Side-chain substitutions in a minibinder against a bacterial alpha/beta fold hydrolase

The starting design, a 71-residue minibinder, lay with its first helix and first strand against a bacterial alpha/beta fold hydrolase, whose sequence here may represent a single domain.

Target: MIPQDDIKLNSKFFKTLKIQGNIMRVYDEGDKGQPTLLLLHGAPHSSEEFRYNVPALREAGYRIVIPDHLGLGESDRPEDVSLYTGYADYERTLAIIDTLGIDKFYVEGGDRGSIPLWMLAAFHPDRVLAMISENVSHLNGFFSAGLDQKRRS

Starting design: MTRREQELRAAALLRALRRIEEDDGPGLLIIILAQVDPDEPPPVPPEVPVEMLDVEPSEEDGYTSFIYRVR

Here is the predicted structure of the unmutated complex.
Amino acid sequence: MIPQDDIKLNSKFFKTLKIQGNIMRVYDEGDKGQPTLLLLHGAPHSSEEFRYNVPALREAGYRIVIPDHLGLGESDRPEDVSLYTGYADYERTLAIIDTLGIDKFYVEGGDRGSIPLWMLAAFHPDRVLAMISENVSHLNGFFSAGLDQKRRS
Amino acid sequence: MTRREQELRAAALLRALRRIEEDDGPGLLIIILAQVDPDEPPPVPPEVPVEMLDVEPSEEDGYTSFIYRVR
Repeated sequence: MIPQDDIKLNSKFFKTLKIQGNIMRVYDEGDKGQPTLLLLHGAPHSSEEFRYNVPALREAGYRIVIPDHLGLGESDRPEDVSLYTGYADYERTLAIIDTLGIDKFYVEGGDRGSIPLWMLAAFHPDRVLAMISENVSHLNGFFSAGLDQKRRS
Repeated sequence: MTRREQELRAAALLRALRRIEEDDGPGLLIIILAQVDPDEPPPVPPEVPVEMLDVEPSEEDGYTSFIYRVR
């Protein structure tokens, strides 16, 4: 007998949010009193990239928040290419956590998720409790560029 | 990535979070999780001023945590 236990994220914990004119699907499992861990998936994946992580993290007591990035998973896929920059990903991610009422959070990411990860840490050090960057040593220059551009608003 | 590889990644992430929870120093903690490859250079920290606090390898998950504090 071959086990059939490929884990999927439980669909009841997905929220549908309208963010800057786009529908975003966001996994949100846990209680308000638990520390929030924001997980930022890479391309071409979705929030399901973390499906094997979530059970252990929930057992450890974290509220888990995983947006499907624009154009991926069950989020909208508009054709306007200007919506797919790293800065746009960062702005939507920030808008998502604000919409969910989250003030302070831990954040982890890799690949496409690395850009909003590093920008959140650089621009909101009072809200990012700590950050974990996965396999992204060659993007160190991006972090410095983000800091140089934060005054642009 | 196989299921086993994803489970090891999950273990490494949890280990990093426990390390963060144990830290009580001021300032932002940055952890870079990387699989050590003898043919590749180690990760380079951000260009912002940081202090390297530790390098914590793990045989159990195969990831190394490179731990920095933003000054």

The binder's helix rested against target helical residues including Y52, N53, A56 and L57, and target strand residues including I132. Its strand paired with the backbone of target M131, S133 and N135, while a loop reached target F143 and L147. All structures and binding effects were computed rather than measured. Below, target residues are identified as such, and all others belong to the binder. Each variant was compared with the incumbent, the best design at that point.

1. Introduced into the binder, L14P+L33F conserved the predicted affinity. In the helix, proline gave up leucine's contact with target L57 and only grazed target A56. On the strand, F33 kept its backbone pairing and added contact with target E134. The pose shifted, and losses and gains may have cancelled.

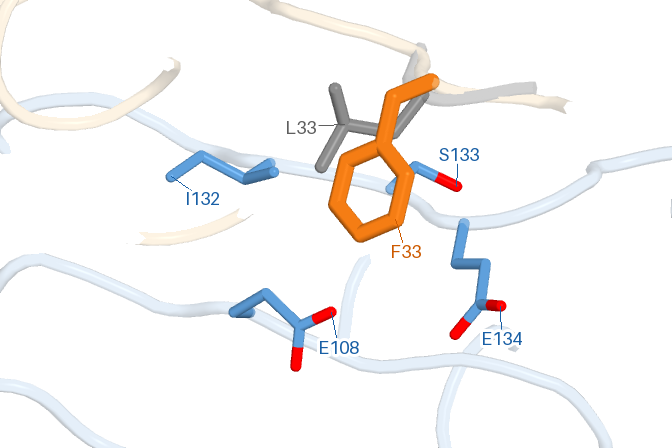
L33F beside target I132 and E134, with the old side chain gray, the new one orange and target residues blue. Throughout, dashed lines are the polar contacts of just the one model drawn; the text counts only contacts that most of the models share.

2. The computed effect of L28Y+I32A+L33W was neutral for binding. Loop residue Y28 hydrogen-bonded to the backbone of target A121, while W33 gained contact with target E134 but lost its backbone bond to target N135. The pose shifted, and the starting design remained the incumbent.

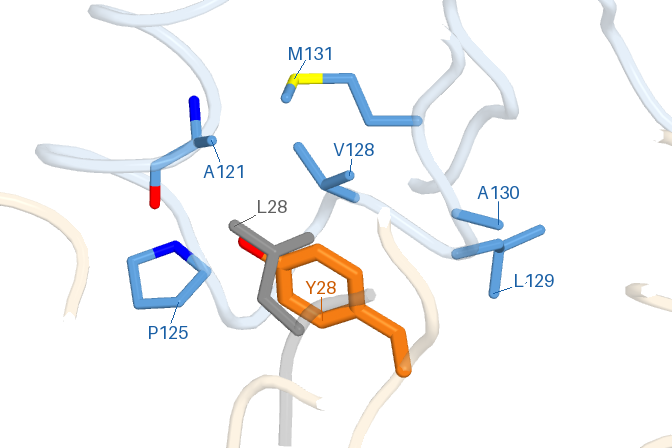
L28Y with target A121, P125 and V128.

3. Carrying A10L+V70R, the binder was improved in predicted binding and became the incumbent. L10 extended the helix's contact from target N53 to target A56. On the third strand, where valine had no steady partner, R70 hydrogen-bonded to the backbone of target A121 and A122 and lay against target P125. Arginine suits exposed carbonyls near a helix end, but the pose also shifted, and neither substitution was isolated.

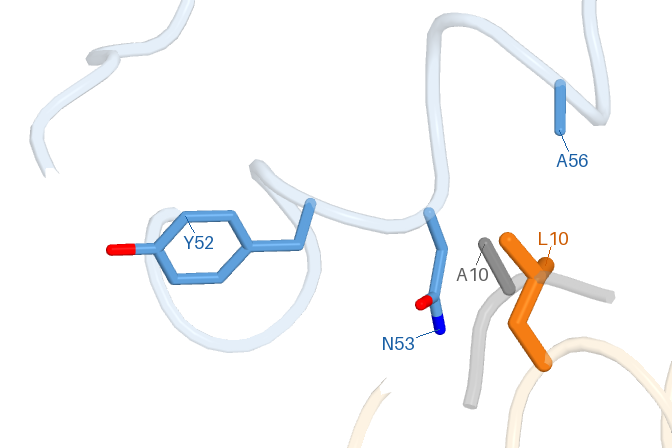
A10L with target Y52, N53 and A56.

4. Introducing R3H+L28F+V44R left the expected affinity about the same. H3 lost the helix's salt bridge to target D5, F28 added contact with target L129, and loop residue R44 found no lasting partner.

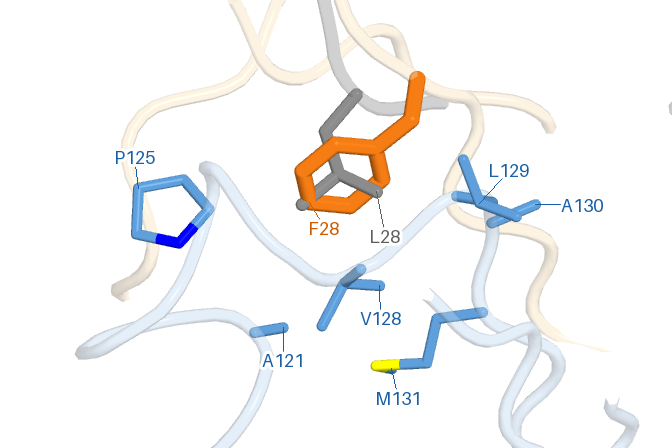
L28F with target P125, V128 and L129.

5. R9I+L29Y+Y63F was neutral for modelled binding. In the helix, I9 still touched target E134 but could not form a salt bridge. Strand residue Y29 added a backbone bond to target L129, and position 63 stayed off the interface.

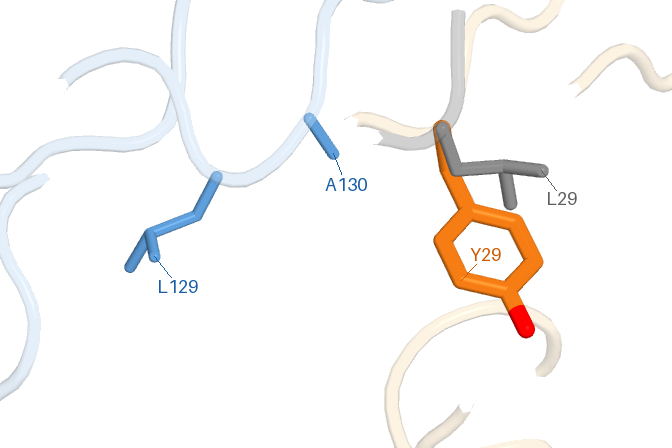
L29Y with target L129 and A130.

6. With L13I, the binder surpassed the incumbent in predicted binding and replaced it. Leucine had contacted target L57, E108 and I132 from the helix, whereas isoleucine retained only target E108. Elsewhere, I32, V44 and P45 gained contacts with target V136, W118 and F143, respectively. The local contacts did not explain the gain, although the beta-branched side chain may have let the binder settle differently.

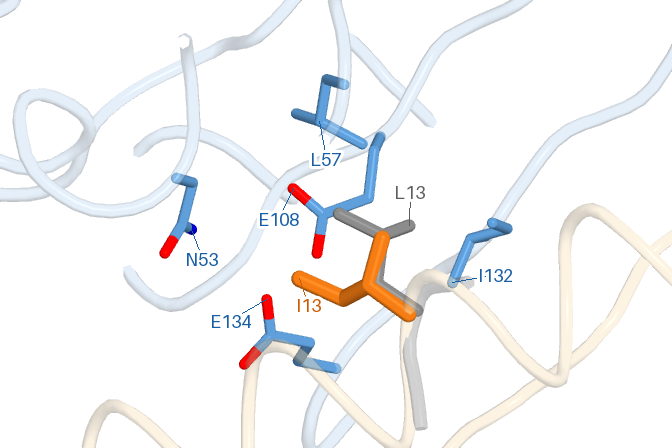
L13I with target L57, E108 and I132.

7. Introduced together, Q6R+L28P+P46D improved the predicted affinity and were carried forward. R6 lay against target Y52, as glutamine had. P28 exchanged contacts with target A121, P125, V128 and A130 for target L129, and loop residue D46 had no steady partner. Arginine can interact favorably with an aromatic ring, and proline may have stiffened the approach to the strand, but their contributions were not separated.

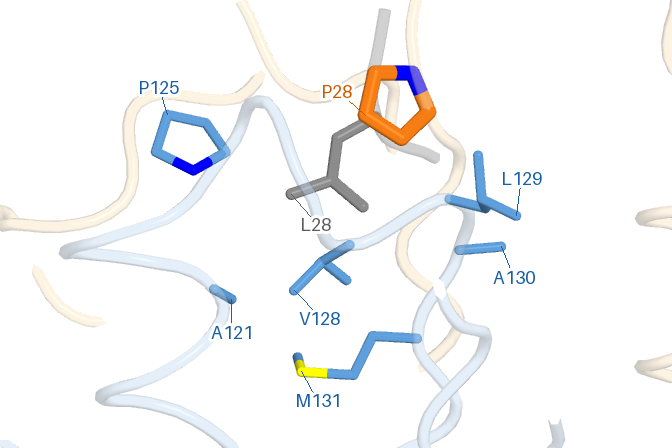
L28P with target A121, P125 and L129.

8. The computed effect of A16W was unfavorable for binding. Alanine had fitted against target I132, which tryptophan only brushed, and R9 lost its salt bridge to target E49. Despite new contacts elsewhere, the result suggested little room for bulk where the helix crossed the target strand.

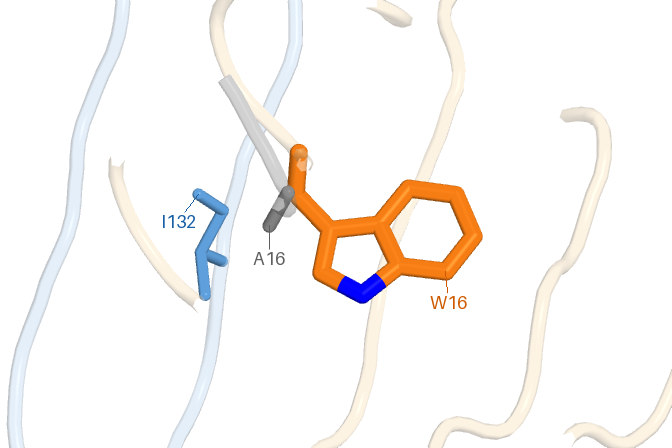
A16W with target I132.

9. Carrying I31V+Y63N, the binder was essentially unchanged in predicted binding. V31 preserved the bonds to target M131 and S133, which involve the backbone and plausibly did not need isoleucine's extra carbon. N63 remained outside the interface.

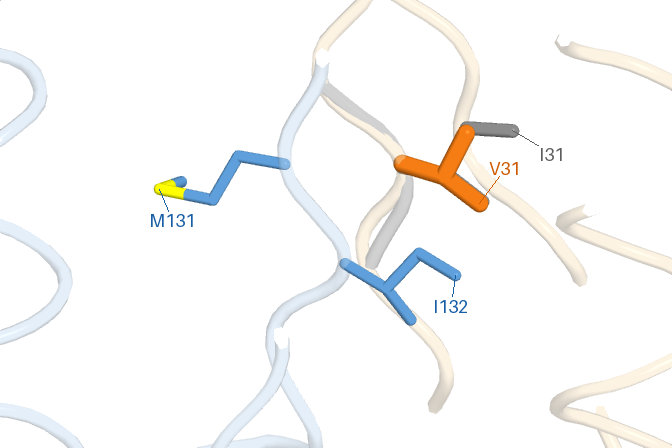
I31V with target M131 and I132.

10. Introduced alone, R3T conserved the expected affinity. In the incumbent, this arginine near the start of the helix only skimmed target Q4, so threonine's lack of contact probably cost little.

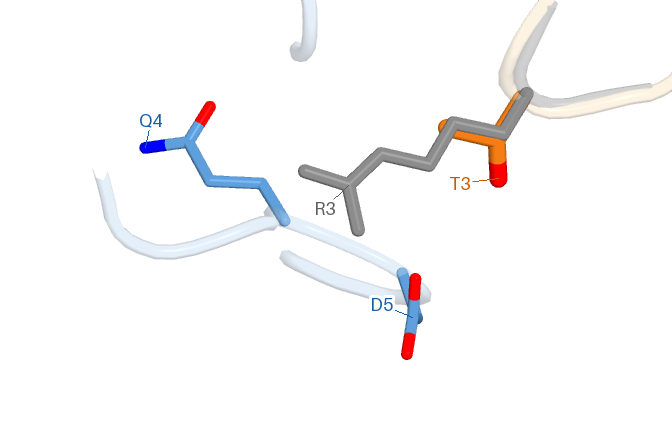
R3T with target Q4 and D5.

11. R9Q+D46P was neutral for predicted binding. Glutamine replaced the salt bridges to target E49 and E134 with a hydrogen bond to the latter, and the restored P46 lightly touched target N140. Neither the charge at position 9 nor the earlier aspartate appeared essential.

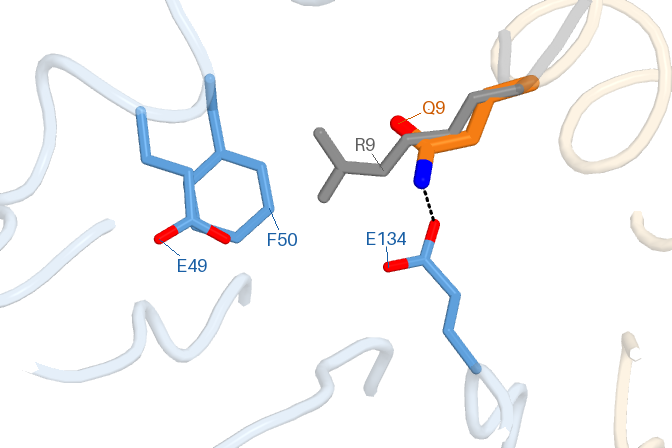
R9Q with target E49, F50 and E134.

12. With L17I+P45A, the binder matched the incumbent in modelled binding. Helix residue I17 kept contact with target Y62 but not target I132. In the loop, A45 lost target L139 while staying against target W118 and F143, aromatic contacts that may have sufficed.

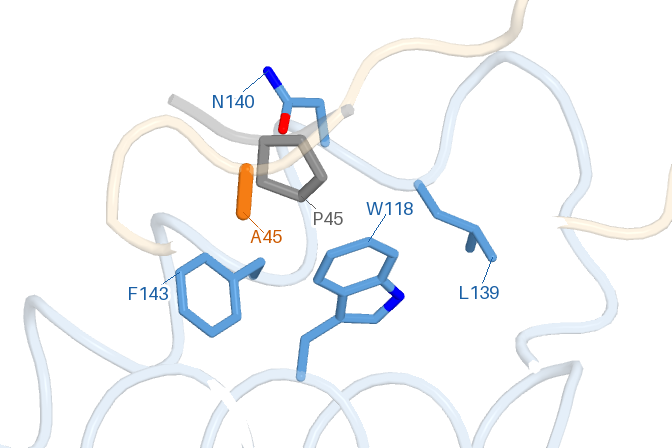
P45A with target W118, L139 and F143.

13. Introducing E21I+E47T preserved the predicted affinity. I21 could not maintain the helix's hydrogen bond to target Y62, and T47 largely withdrew from target F143 and L147. Both glutamates therefore seemed dispensable.

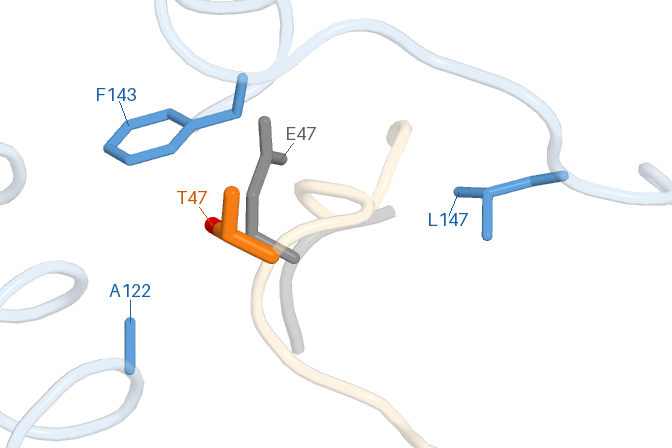
E47T with target A122, F143 and L147.

14. The modelled effect of R3K+A16E+I20L was unfavorable for binding. K3 stayed peripheral, E16 still met target I132, and L20 retained target Y106, A130 and I132, so their contacts did not explain the decline. A carboxylate against the hydrophobic target I132 was a plausible cause, although the altered shape at position 20 could not be excluded.

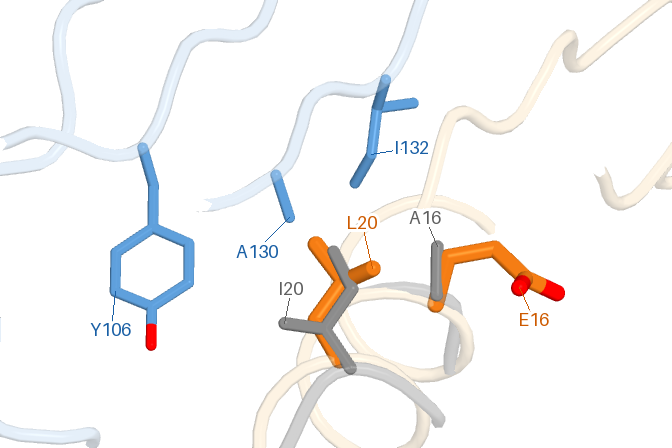
I20L and A16E with target Y106, A130 and I132.

15. Carrying R6W+E21F+I32E, the binder was impaired in predicted binding. W6 met target E49 instead of target Y52, F21 lost the hydrogen bond to target Y62, and E32 placed a charge against target W118. Because E21I had removed the same hydrogen bond without evident cost, positions 6 and 32 were the likelier causes.

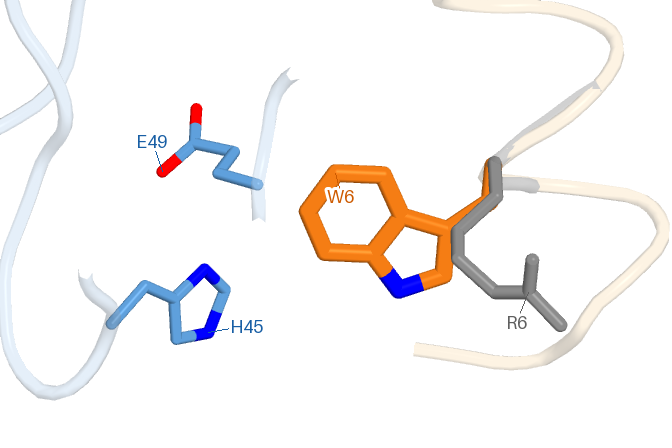
R6W with target H45 and E49, the old binder laid onto the new pose.

16. Introduced into the incumbent, L17I+L29F compromised the expected affinity. I17 again lost target I132, and F29 added a backbone bond to target L129, while I20 left target Y106 and P28 moved from target L129 to target P125. L17I and an aromatic residue at position 29 had each appeared in neutral variants, so the penalty may have depended on the combination or on the neighboring P28.

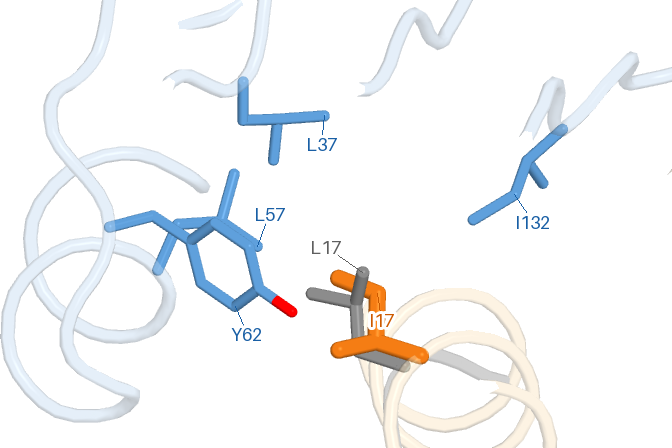
L17I with target L37, Y62 and I132.

17. L29V was neutral for computed binding. Valine kept the backbone bond to target M131, although P28 lost contact with target L129. Position 29 appeared to act mainly through its backbone.

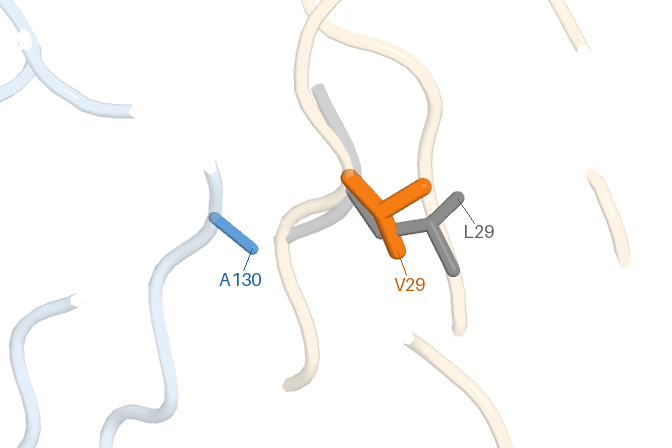
L29V with target A130.

18. With R6Y+L10V+P42D, the binder fell below the incumbent in predicted binding. Y6 stayed against target Y52, but the shorter V10 lost target A56, and R70 lost target P125. Loop residue D42 gained hydrogen bonds to target N135, V136 and S137. These may not have repaid the lost contacts or the cost of desolvating aspartate.

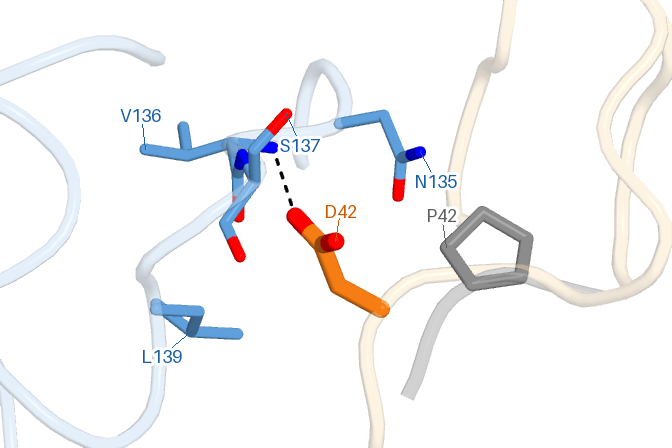
P42D with target N135, V136, S137 and L139.

19. Introducing R3K+R9M+L33V conserved the predicted affinity. K3 had no steady partner, M9 touched target E134 without salt bridges, and V33 lost target I132 but kept its backbone pairing. Once more, charge at position 9 seemed unnecessary.

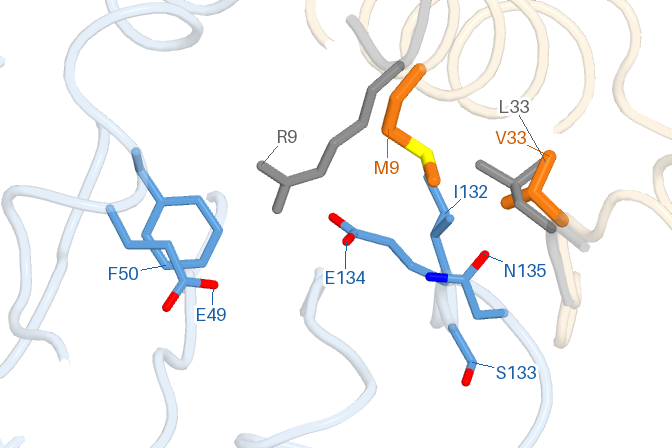
L33V and R9M with target E49, I132 and E134.

The best design overall was variant 7, which carried Q6R+A10L+L13I+L28P+P46D+V70R. Its predicted binding was far better than that of the starting design, and its interface was modelled with confidence.

Final design: MTRRERELRLAAILRALRRIEEDDGPGPLIIILAQVDPDEPPPVPDEVPVEMLDVEPSEEDGYTSFIYRRR

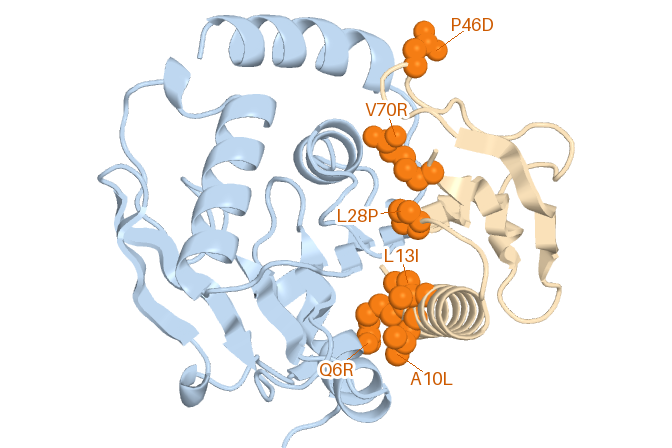
The final complex, with the target pale blue, the binder pale orange and side chains that differ from the start as orange spheres.

The predictions favored a binder that paired strand positions 29, 31 and 33 with the backbone of target M131, S133 and N135, with valine tolerated at each. Nonpolar side chains at positions 30, 32, 44, 45 and 48 covered target W118. On the helix, the clearest preferences were isoleucine at 13 and a small residue at 16, which joined L17 and I20 around target I132. Leucine at 10 reaching target A56, arginine at 6 against target Y52, proline at 28 and arginine at 70 bonding to the target backbone were also favored, though only in combinations. Positions 3, 9, 21 and 47 tolerated loss of charge. The predictions argued against bulk at 16 and, less certainly, against acidic residues facing target I132 or W118, aromatic residues at 6, a shorter side chain at 10, and L17I combined with L29F.